The target was a DUF7698 domain-containing protein from Eubacteriales, possibly a single domain of it.

Target sequence: MKNHFEALYQRHTELKARFQTAKAANDTEAMEQVRAERKALDESIEAEGSAFARIYDLYESAKDRGNEHIDICECYDYRDEGSLITCLRELGIEAFTFSSRWSSAVESAWTFTKLGCTLMGMVEINSQTTNWDGDGYEKCHAYLFKIQ

Starting antibody Fv, numbered sequentially along each chain: VH: EVKLHQSGAELVNPGASVKISCKAPGYLFNKRPMEWVKQRPGHGLEWIGEIYPMEDDPNYNEKFKDKATFTADTSSNTAYMQLSSLTSDDSAVYYCAKSRYLYWGQGTTVTVSS VL: DIELTQSPSSMYASLGERVTITCKASQDVSNVLNWFQQKPGKSPKTLIYHASLLADGVPSRFSGSGSGQDYSLIISSLEFEDMGIYYCLQSGVSHSTFGGGTKLELK

Predicted structure:
């Protein structure tokens, strides 16, 4: 399952690069080709179902930012942590980070441990915010959980 | 919660411009196109266009290419649609949508005064 | 452009009745077809995506079927809260297009 996400990510990365090349060359035919392929790829991801698509989007976000693991904090539905963890297991994802705000972080971390995740410690990850120079990302702190 | 939050209702004069915003969760904003839709009573729904925020790649319905302009601010996860040269025909509810319309904004009512 | 023709444009049905609404596309839309419900003064709520997949939080009495040019929304047992206008939309071919809607009223 992780190899499936990596294949999808490689396809998205290729399409982004082809679009930038076509745009720089003012090649409208090549741009239209990329748009069609991009649309078809997104349709194939969405056809797998909304849970799959959401976790893939978290995976792509982590890869784009250079993070080793997906970060669950971008998923706002804490009321259903059980379904989230079950889905991650079925996809073969072995670890995730949790970069939460103050008030809910301890309660959510407790819930993940009750669901069979092991707290491995605190790590630093790249956030979704680009740094001032535009060449990287602002850092934030997260809990690292192992799922099995 | 996947929520798309749009800016509030607008009452504007003919000939003016208006800018509607739509904010999405960050992981979703940069990975999916933002769709824009117009709904008027008796005219159904019309696709205005879409934008891929990271690529800065807007795509417009030909009917709206001289009416609407899409922009996106990836630092705030907010997309914008500007409507120009407003007439009474532009009075409508405008929606943003994501993930091929799986998620919809709450709508922004634009009223162009007589 | 792809035309979507919904049938019927309006209908009356009784509680507990099975309701079927159809959407015919002018060409093959490769199952990239959604059904959504809209109540007066409310934003659209997606029921079915990719022709047959049930959106999160939507009751299982809703289902979708079809392929190619012919699609259907089915409500297996109508409930009072199901009154409203139902639309199909496609986003698989060219730009997105919308059906004209089907108004579902209690008999």
């Amino acid at each position: 399952m992780k190899n499936h996400f990596e294949a999808l990510y490689q396809r998205h990365t290729e399409l982004k690069a082809r679009f930038q090349t076509a745009k720089a060359a003012n090649d409208t035919e090549a741009m239209e080709q990329v748009r069609a392929e991009r649309k078809a790829l997104d349709e194939s991801i969405e056809a797998e179902g909304s849970a799959f698509a959401r976790i893939y989007d978290l995976y792509e976000s982590a890869k784009d930012r250079g993070n080793e693991h997906i970060d669950i904090c971008e998923c706002y539905d804490y009321r259903d942590e059980g379904s989230l963890i079950t889905c991650l297991r079925e996809l073969g994802i072995e670890a995730f980070t949790f970069s939460s705000r103050w008030s809910s972080a301890v309660e959510s971390a407790w819930t993940f441990t009750k669901l069979g995740c092991t707290l491995m410690g605190m790590v630093e990850i790249n956030s979704q915010t680009t740094n001032w120079d535009g060449d990287g990302y602002e850092k934030c702190h997260a809990y690292l959980f192992k799922i099995q | 919660e996947v929520k798309l939050h749009q800016s509030g209702a607008e009452l504007v004069n003919p000939g003016a411009s208006v800018k509607i915003s739509c904010k999405a969760p960050g992981y979703l904003f940069n990975k999916r196109p933002m769709e824009w839709v117009k709904q008027r009573p008796g005219h159904g729904l019309e696709w205005i266009g879409e934008i891929y925020p990271m690529e800065d790649d807007p795509n417009y319905n030909e009917k709206f290419k001289d009416k609407a302009t899409f922009t996106a601010d990836t630092s705030s996860n907010t997309a914008y649609m500007q409507l120009s040269s407003l007439t009474s025909d532009d009075s409508a509810v405008y929606y943003c949508a994501k993930s091929r319309y799986l998620y919809w904004g709450q709508g922004t009512t634009v009223t162009v005064s007589s | 452009d792809i035309e979507l023709t919904q049938s019927p444009s309006s209908m009356y049905a009784s509680l507990g009745e099975r309701v079927t609404i159809t959407c015919k596309a002018s060409q093959d839309v490769s199952n990239v077809l959604n059904w959504f419900q809209q109540k007066p003064g409310k934003s659209p709520k997606t029921l079915i995506y990719h022709a047959s997949l049930l959106a999160d939080g939507v009751p299982s009495r809703f289902s979708g079927s079809g392929s190619g040019q012919d699609y259907s929304l089915i409500i297996s047992s109508l409930e009072f809260e199901d009154m409203g206008i139902y639309y199909c939309l496609q986003s698989g071919v060219s730009h997105s297009t919308f059906g004209g809607g089907t108004k579902l009223e209690l008999k």

All structures and binding outcomes here were predicted, and none was checked by experiment.

The first mutant combined H:E55D, H:S99R and L:S94N (H: and L: mark the heavy and light chains, and unprefixed residues are the target's). It scored above the start and became the current lead. In CDR-H2, the shorter H:Asp55 stayed against Phe19 and added a salt bridge to Arg38. In CDR-H3, H:Arg99 reached the acidic Glu46 and Asp57, while L:Asn94 lost a backbone hydrogen bond to Lys39. The new charge pairs plausibly helped, though no mutation could be credited alone.

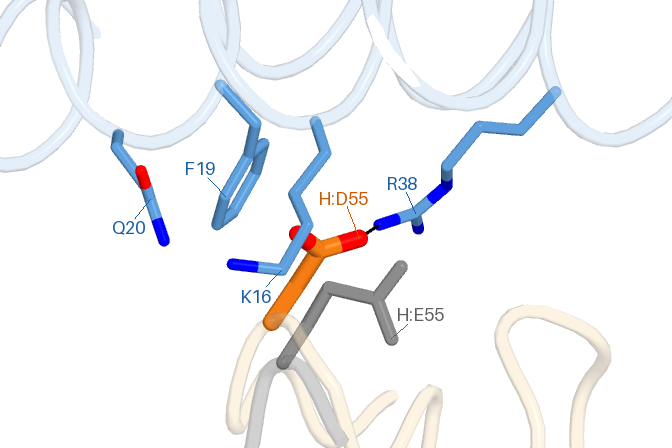
H:E55D is shown with the old side chain in gray, the new one in orange, and the target's Lys16, Phe19, Gln20 and Arg38 in blue. In every panel, a dashed line is a polar contact in that particular model; the text goes by what most predictions agree on, which may be fewer bonds.

With H:D57I, L:V32K and L:H50K, predicted binding was far weaker. H:Asp57 had paired with Arg35 and Arg38, which isoleucine cannot do, and the two light-chain residues had rested on Glu43 and Ala47. The mutant could not be placed reliably on the target, leaving the cause uncertain.

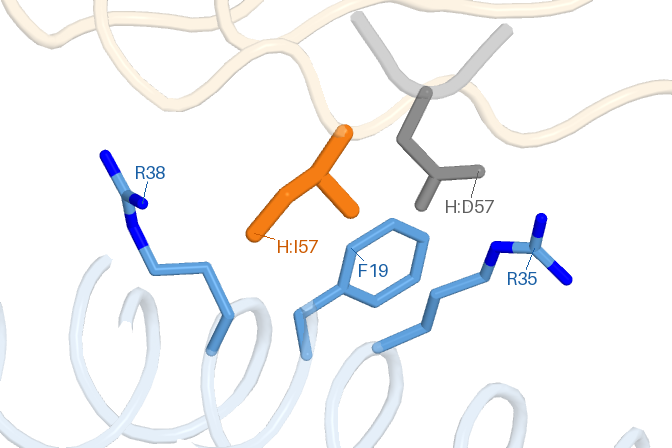
H:D57I is shown with Phe19, Arg35 and Arg38.

H:M54T with L:H50V scored level with the current lead and was not kept. H:Thr54 traded packing against Lys16 for a backbone hydrogen bond, while L:Val50 in CDR-L2 retained Ala47 and also touched Glu46.

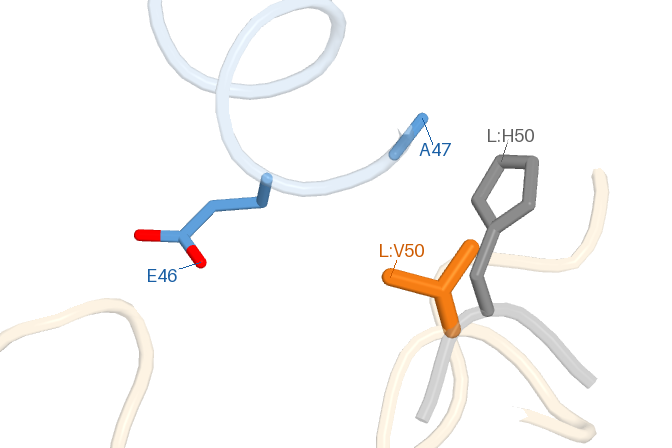
L:H50V appears beside Glu46 and Ala47.

H:R100S alone was computed to be neutral and was set aside. This CDR-H3 arginine had only grazed Glu43 and Glu46, so its charge apparently contributed little. Serine hydrogen-bonded to Glu43 instead.

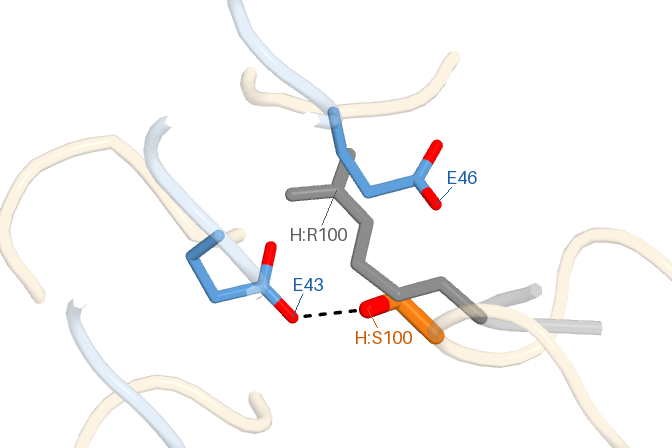
H:R100S is drawn with Glu43 and Glu46.

Pairing H:G26N with H:R99S was inferior by the score. In CDR-H1, H:Asn26 leaned on Gln128 where glycine had made a backbone hydrogen bond, and H:Ser99 gave up the salt bridges to Glu46 and Asp57. Either loss could have mattered.

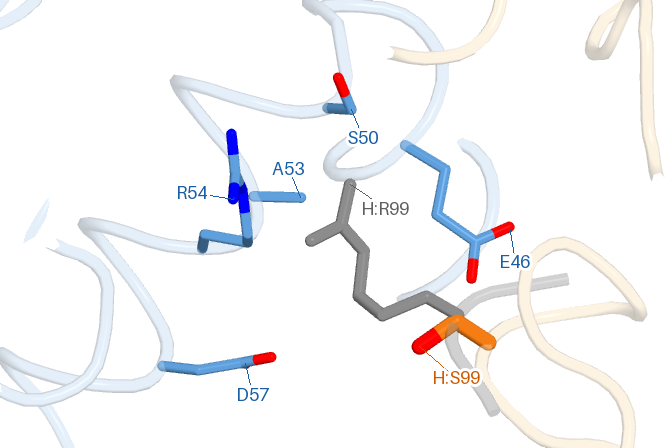
H:R99S is shown among Glu46, Ser50, Ala53, Arg54 and Asp57.

The mutant carrying H:P33I, H:D57N and H:Y103R scored below the current lead. H:Ile33 gained contact with Lys39, and H:Arg103 found no lasting partner. H:Asn57 kept Phe19 but replaced the salt bridges to Arg35 and Arg38 with a hydrogen bond to Arg35. Removing an acid beside those arginines was a plausible cost, although it was not tested alone.

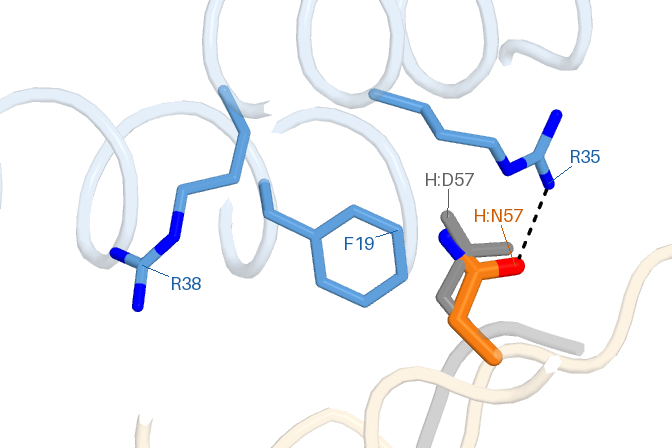
H:D57N appears with Phe19, Arg35 and Arg38.

Together, H:Y27G, H:R99N and L:D56R were computed to be unfavorable. Glycine removed the CDR-H1 ring that had lain against Asp57, Leu58 and Cys75, and H:Asn99 lacked the arginine's salt bridges. L:Arg56 paired with Asp77 where the aspartate had paired with Arg54, and the new contacts apparently did not offset the losses.

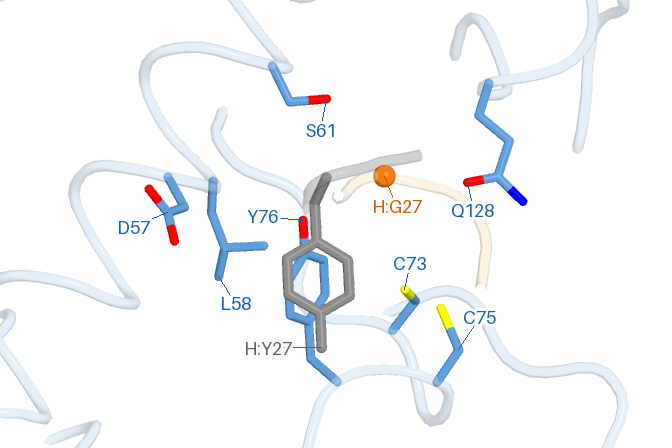
H:Y27G is drawn with target residues including Asp57, Leu58, Cys75 and Gln128.

H:R99E on its own scored far below the current lead. It put a negative charge next to Glu46 and Asp57, the arginine's former partners. Turning attraction into repulsion in this acidic patch was the likely cause.

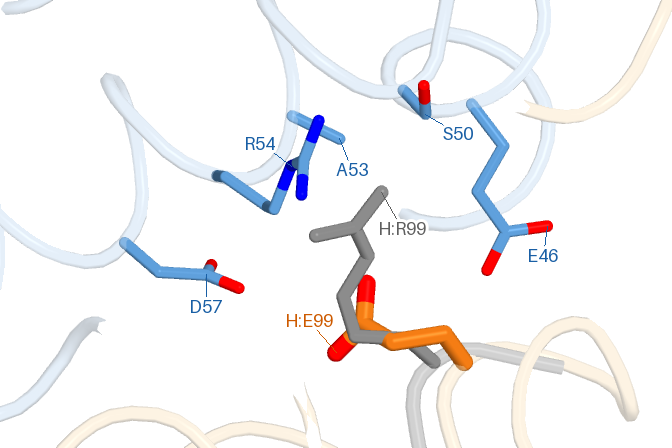
H:R99E is shown with Glu46, Ser50, Ala53, Arg54 and Asp57.

For H:D55S, H:R100N and L:L53H, predicted binding was weaker. H:Ser55 lost both the packing against Phe19 and the salt bridge to Arg38. Hydrogen bonds from H:Asn100 to Glu43 and from L:His53 to the Ala47 backbone seemed insufficient to compensate.

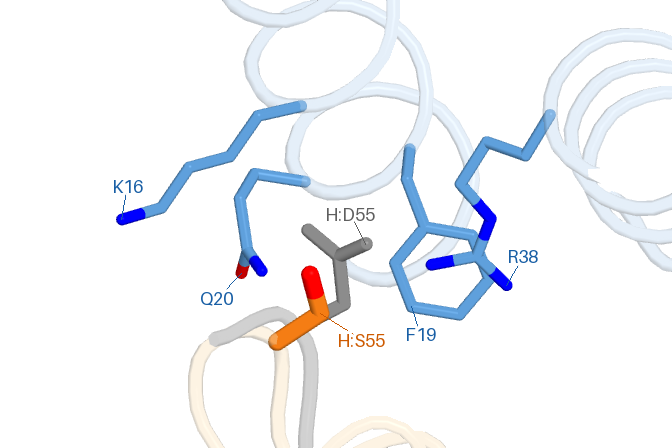
H:D55S appears alongside Lys16, Phe19, Gln20 and Arg38.

H:M54G with H:R99G left the score about unchanged, and the current lead stayed. Packing against Lys16 faded and the H:Arg99 salt bridges vanished, yet H:Arg100 picked up Glu46. That neighbor may have covered the loss, and arginine at H:99 was evidently not indispensable.

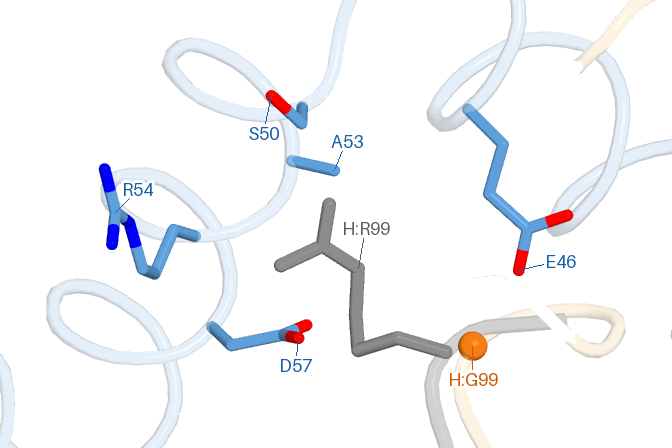
H:R99G is drawn among Glu46, Ser50, Ala53, Arg54 and Asp57.

Combining H:K31R with H:R100S was superior by the score, and this mutant became the current lead. In CDR-H1, lysine had paired with Glu60 and Asp64. Arginine, whose broad guanidinium group can engage several partners, bridged to Asp42, Asp57 and Glu60, hydrogen-bonded to His12 and lay against Tyr56. H:Ser100 made only glancing contact, and since H:R100S alone had been neutral, H:Arg31 probably supplied the gain.

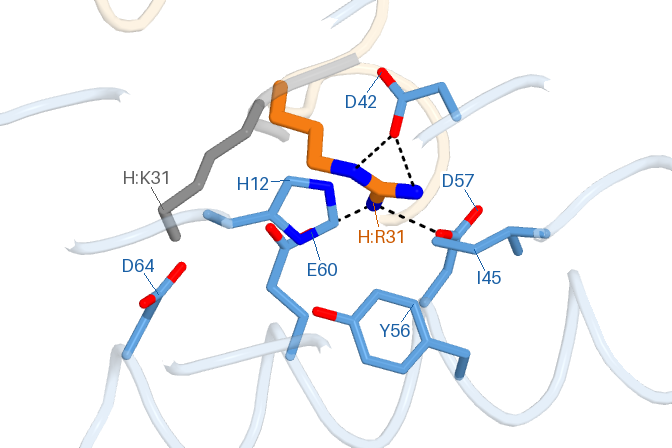
H:K31R is shown with target residues including His12, Asp42, Tyr56, Asp57 and Glu60.

H:R32T plus L:D56A scored about the same as the current lead and was not adopted. H:Thr32 lost salt bridges to Glu46 and Asp57, and L:Ala56 lost a hydrogen bond to Ser50. The antibody shifted, however, bringing H:Tyr27 onto Asp57 and Leu58 and H:Arg31 to Asp64, which may have balanced the losses.

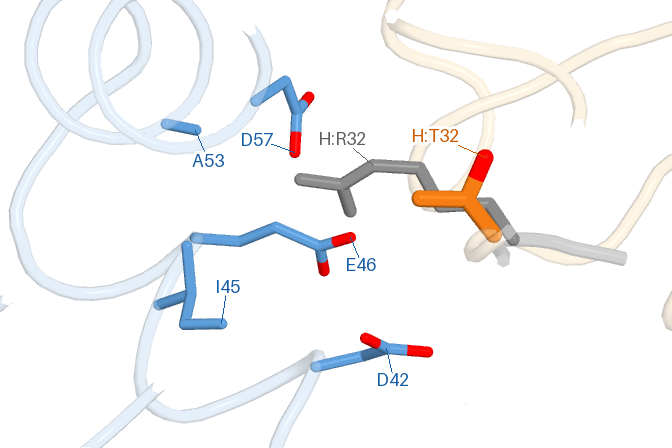
H:R32T appears with Asp42, Ile45, Glu46, Ala53 and Asp57.

L:V32H made no real difference to predicted binding and was dropped. Histidine rested on Glu43 as valine had, suggesting that this CDR-L1 site had room for a ring but little use for one.

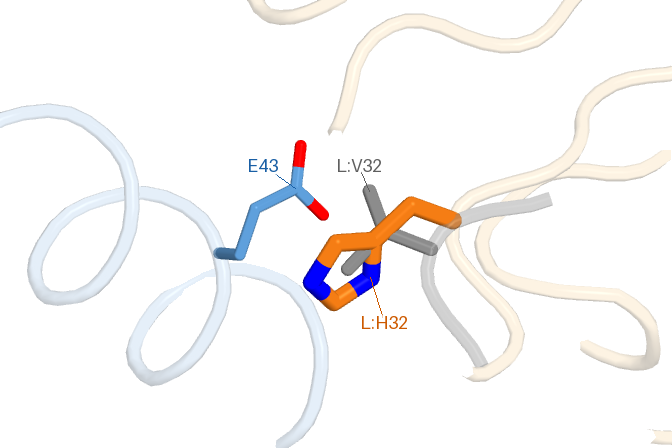
L:V32H is drawn beside Glu43.

The single mutation H:R31Q scored below the current lead. Glutamine still touched His12 and hydrogen-bonded to Glu60, but a neutral amide could not keep the salt bridges to Asp42, Asp57 and Glu60. This supported the idea that the site favored arginine's charge and reach.

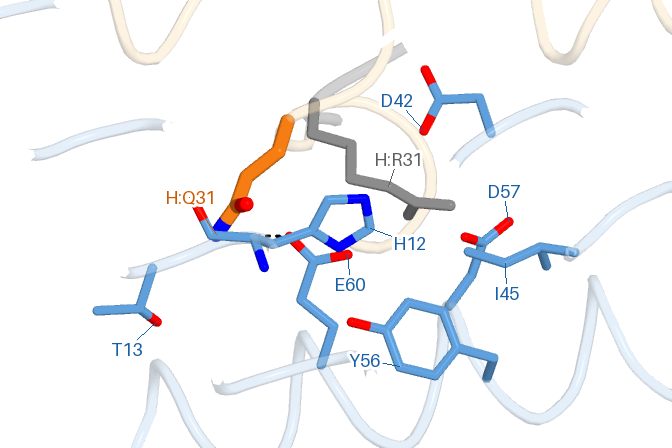
H:R31Q is shown with target residues including His12, Asp42, Asp57 and Glu60.

L:S91Y in CDR-L3 was computed to be neutral and was not carried forward. The backbone hydrogen bond to Lys39 survived, and the ring's added contact with Glu43 brought no evident benefit.

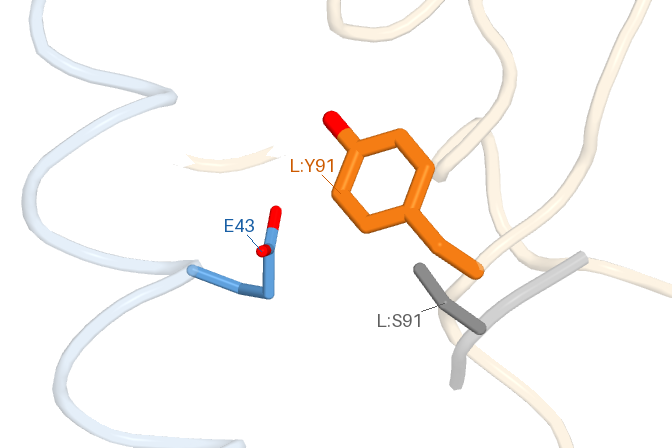
L:S91Y appears next to Glu43.

H:D55E with H:D56N roughly tied the current lead, which was retained. H:Glu55 lay against Lys16 and Phe19 without the Arg38 salt bridge, and H:Asn56 lost a backbone hydrogen bond to Lys23. The contacts did not explain why these losses cost so little.

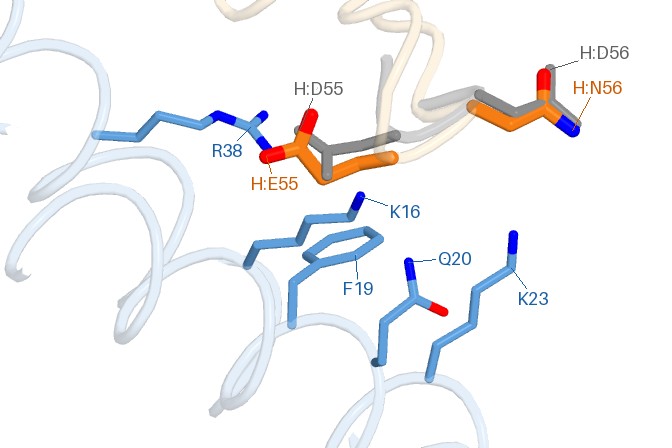
H:D55E and H:D56N are drawn with Lys16, Phe19, Gln20, Lys23 and Arg38.

With H:R99S alone, predicted binding was stronger, and the mutation was kept. In the current lead, H:Arg99 no longer had a stable target contact, while H:Arg31 and H:Arg32 both engaged Asp57. Serine only brushed Asp57, but H:Tyr27 regained Leu58 and H:Arg32 settled against Asp42. Removing a bulky, redundant charge may have eased crowding. The same mutation, paired earlier with H:G26N, had removed an arginine that still made salt bridges.

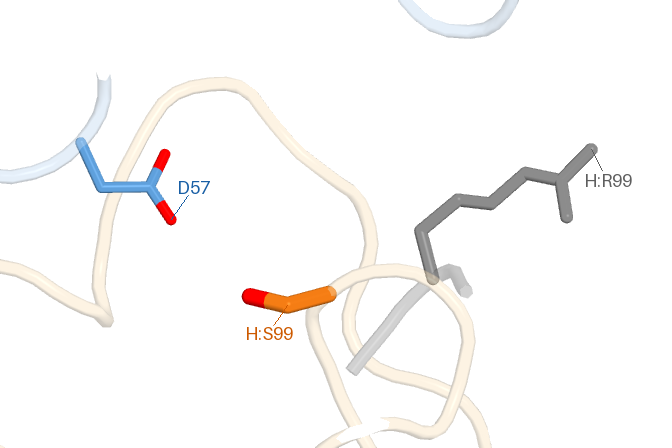
H:R99S is shown near the target's Asp57, with the old antibody laid onto the new pose.

This mutant was the best overall and scored far above the start, with a confidently predicted interface. It carried H:K31R, H:E55D, H:R100S and L:S94N, with H:99 back at its original serine.

Final design: VH: EVKLHQSGAELVNPGASVKISCKAPGYLFNRRPMEWVKQRPGHGLEWIGEIYPMDDDPNYNEKFKDKATFTADTSSNTAYMQLSSLTSDDSAVYYCAKSSYLYWGQGTTVTVSS VL: DIELTQSPSSMYASLGERVTITCKASQDVSNVLNWFQQKPGKSPKTLIYHASLLADGVPSRFSGSGSGQDYSLIISSLEFEDMGIYYCLQSGVNHSTFGGGTKLELK

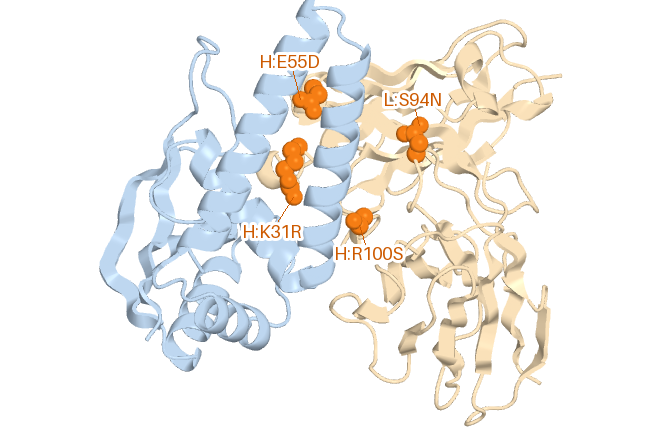
The whole final complex shows the target in pale blue, the antibody in pale orange, and side chains that differ from the start as orange spheres.

Above all, the predictions favored arginine at H:31, facing Asp42, Asp57 and Glu60. They also appeared to favor an acid at H:57 for Arg35 and Arg38, an aromatic ring at H:27 against Leu58 and Cys75, and glycine at H:26 beside Gln128, though those positions were changed only in combination. At H:55, either aspartate or glutamate served against Phe19. The light chain supplied contacts from Lys39 to Arg54 and tolerated several substitutions.

Once H:Arg31 occupied the acidic patch, the predictions favored a small, neutral serine at H:99, and serine sufficed at H:100. They argued most clearly against an acid at H:99 or glutamine at H:31, and more tentatively against stripping the acids from H:55 and H:57 or the ring from H:27. Positive charge seemed to pay off only where it had acidic partners to reach.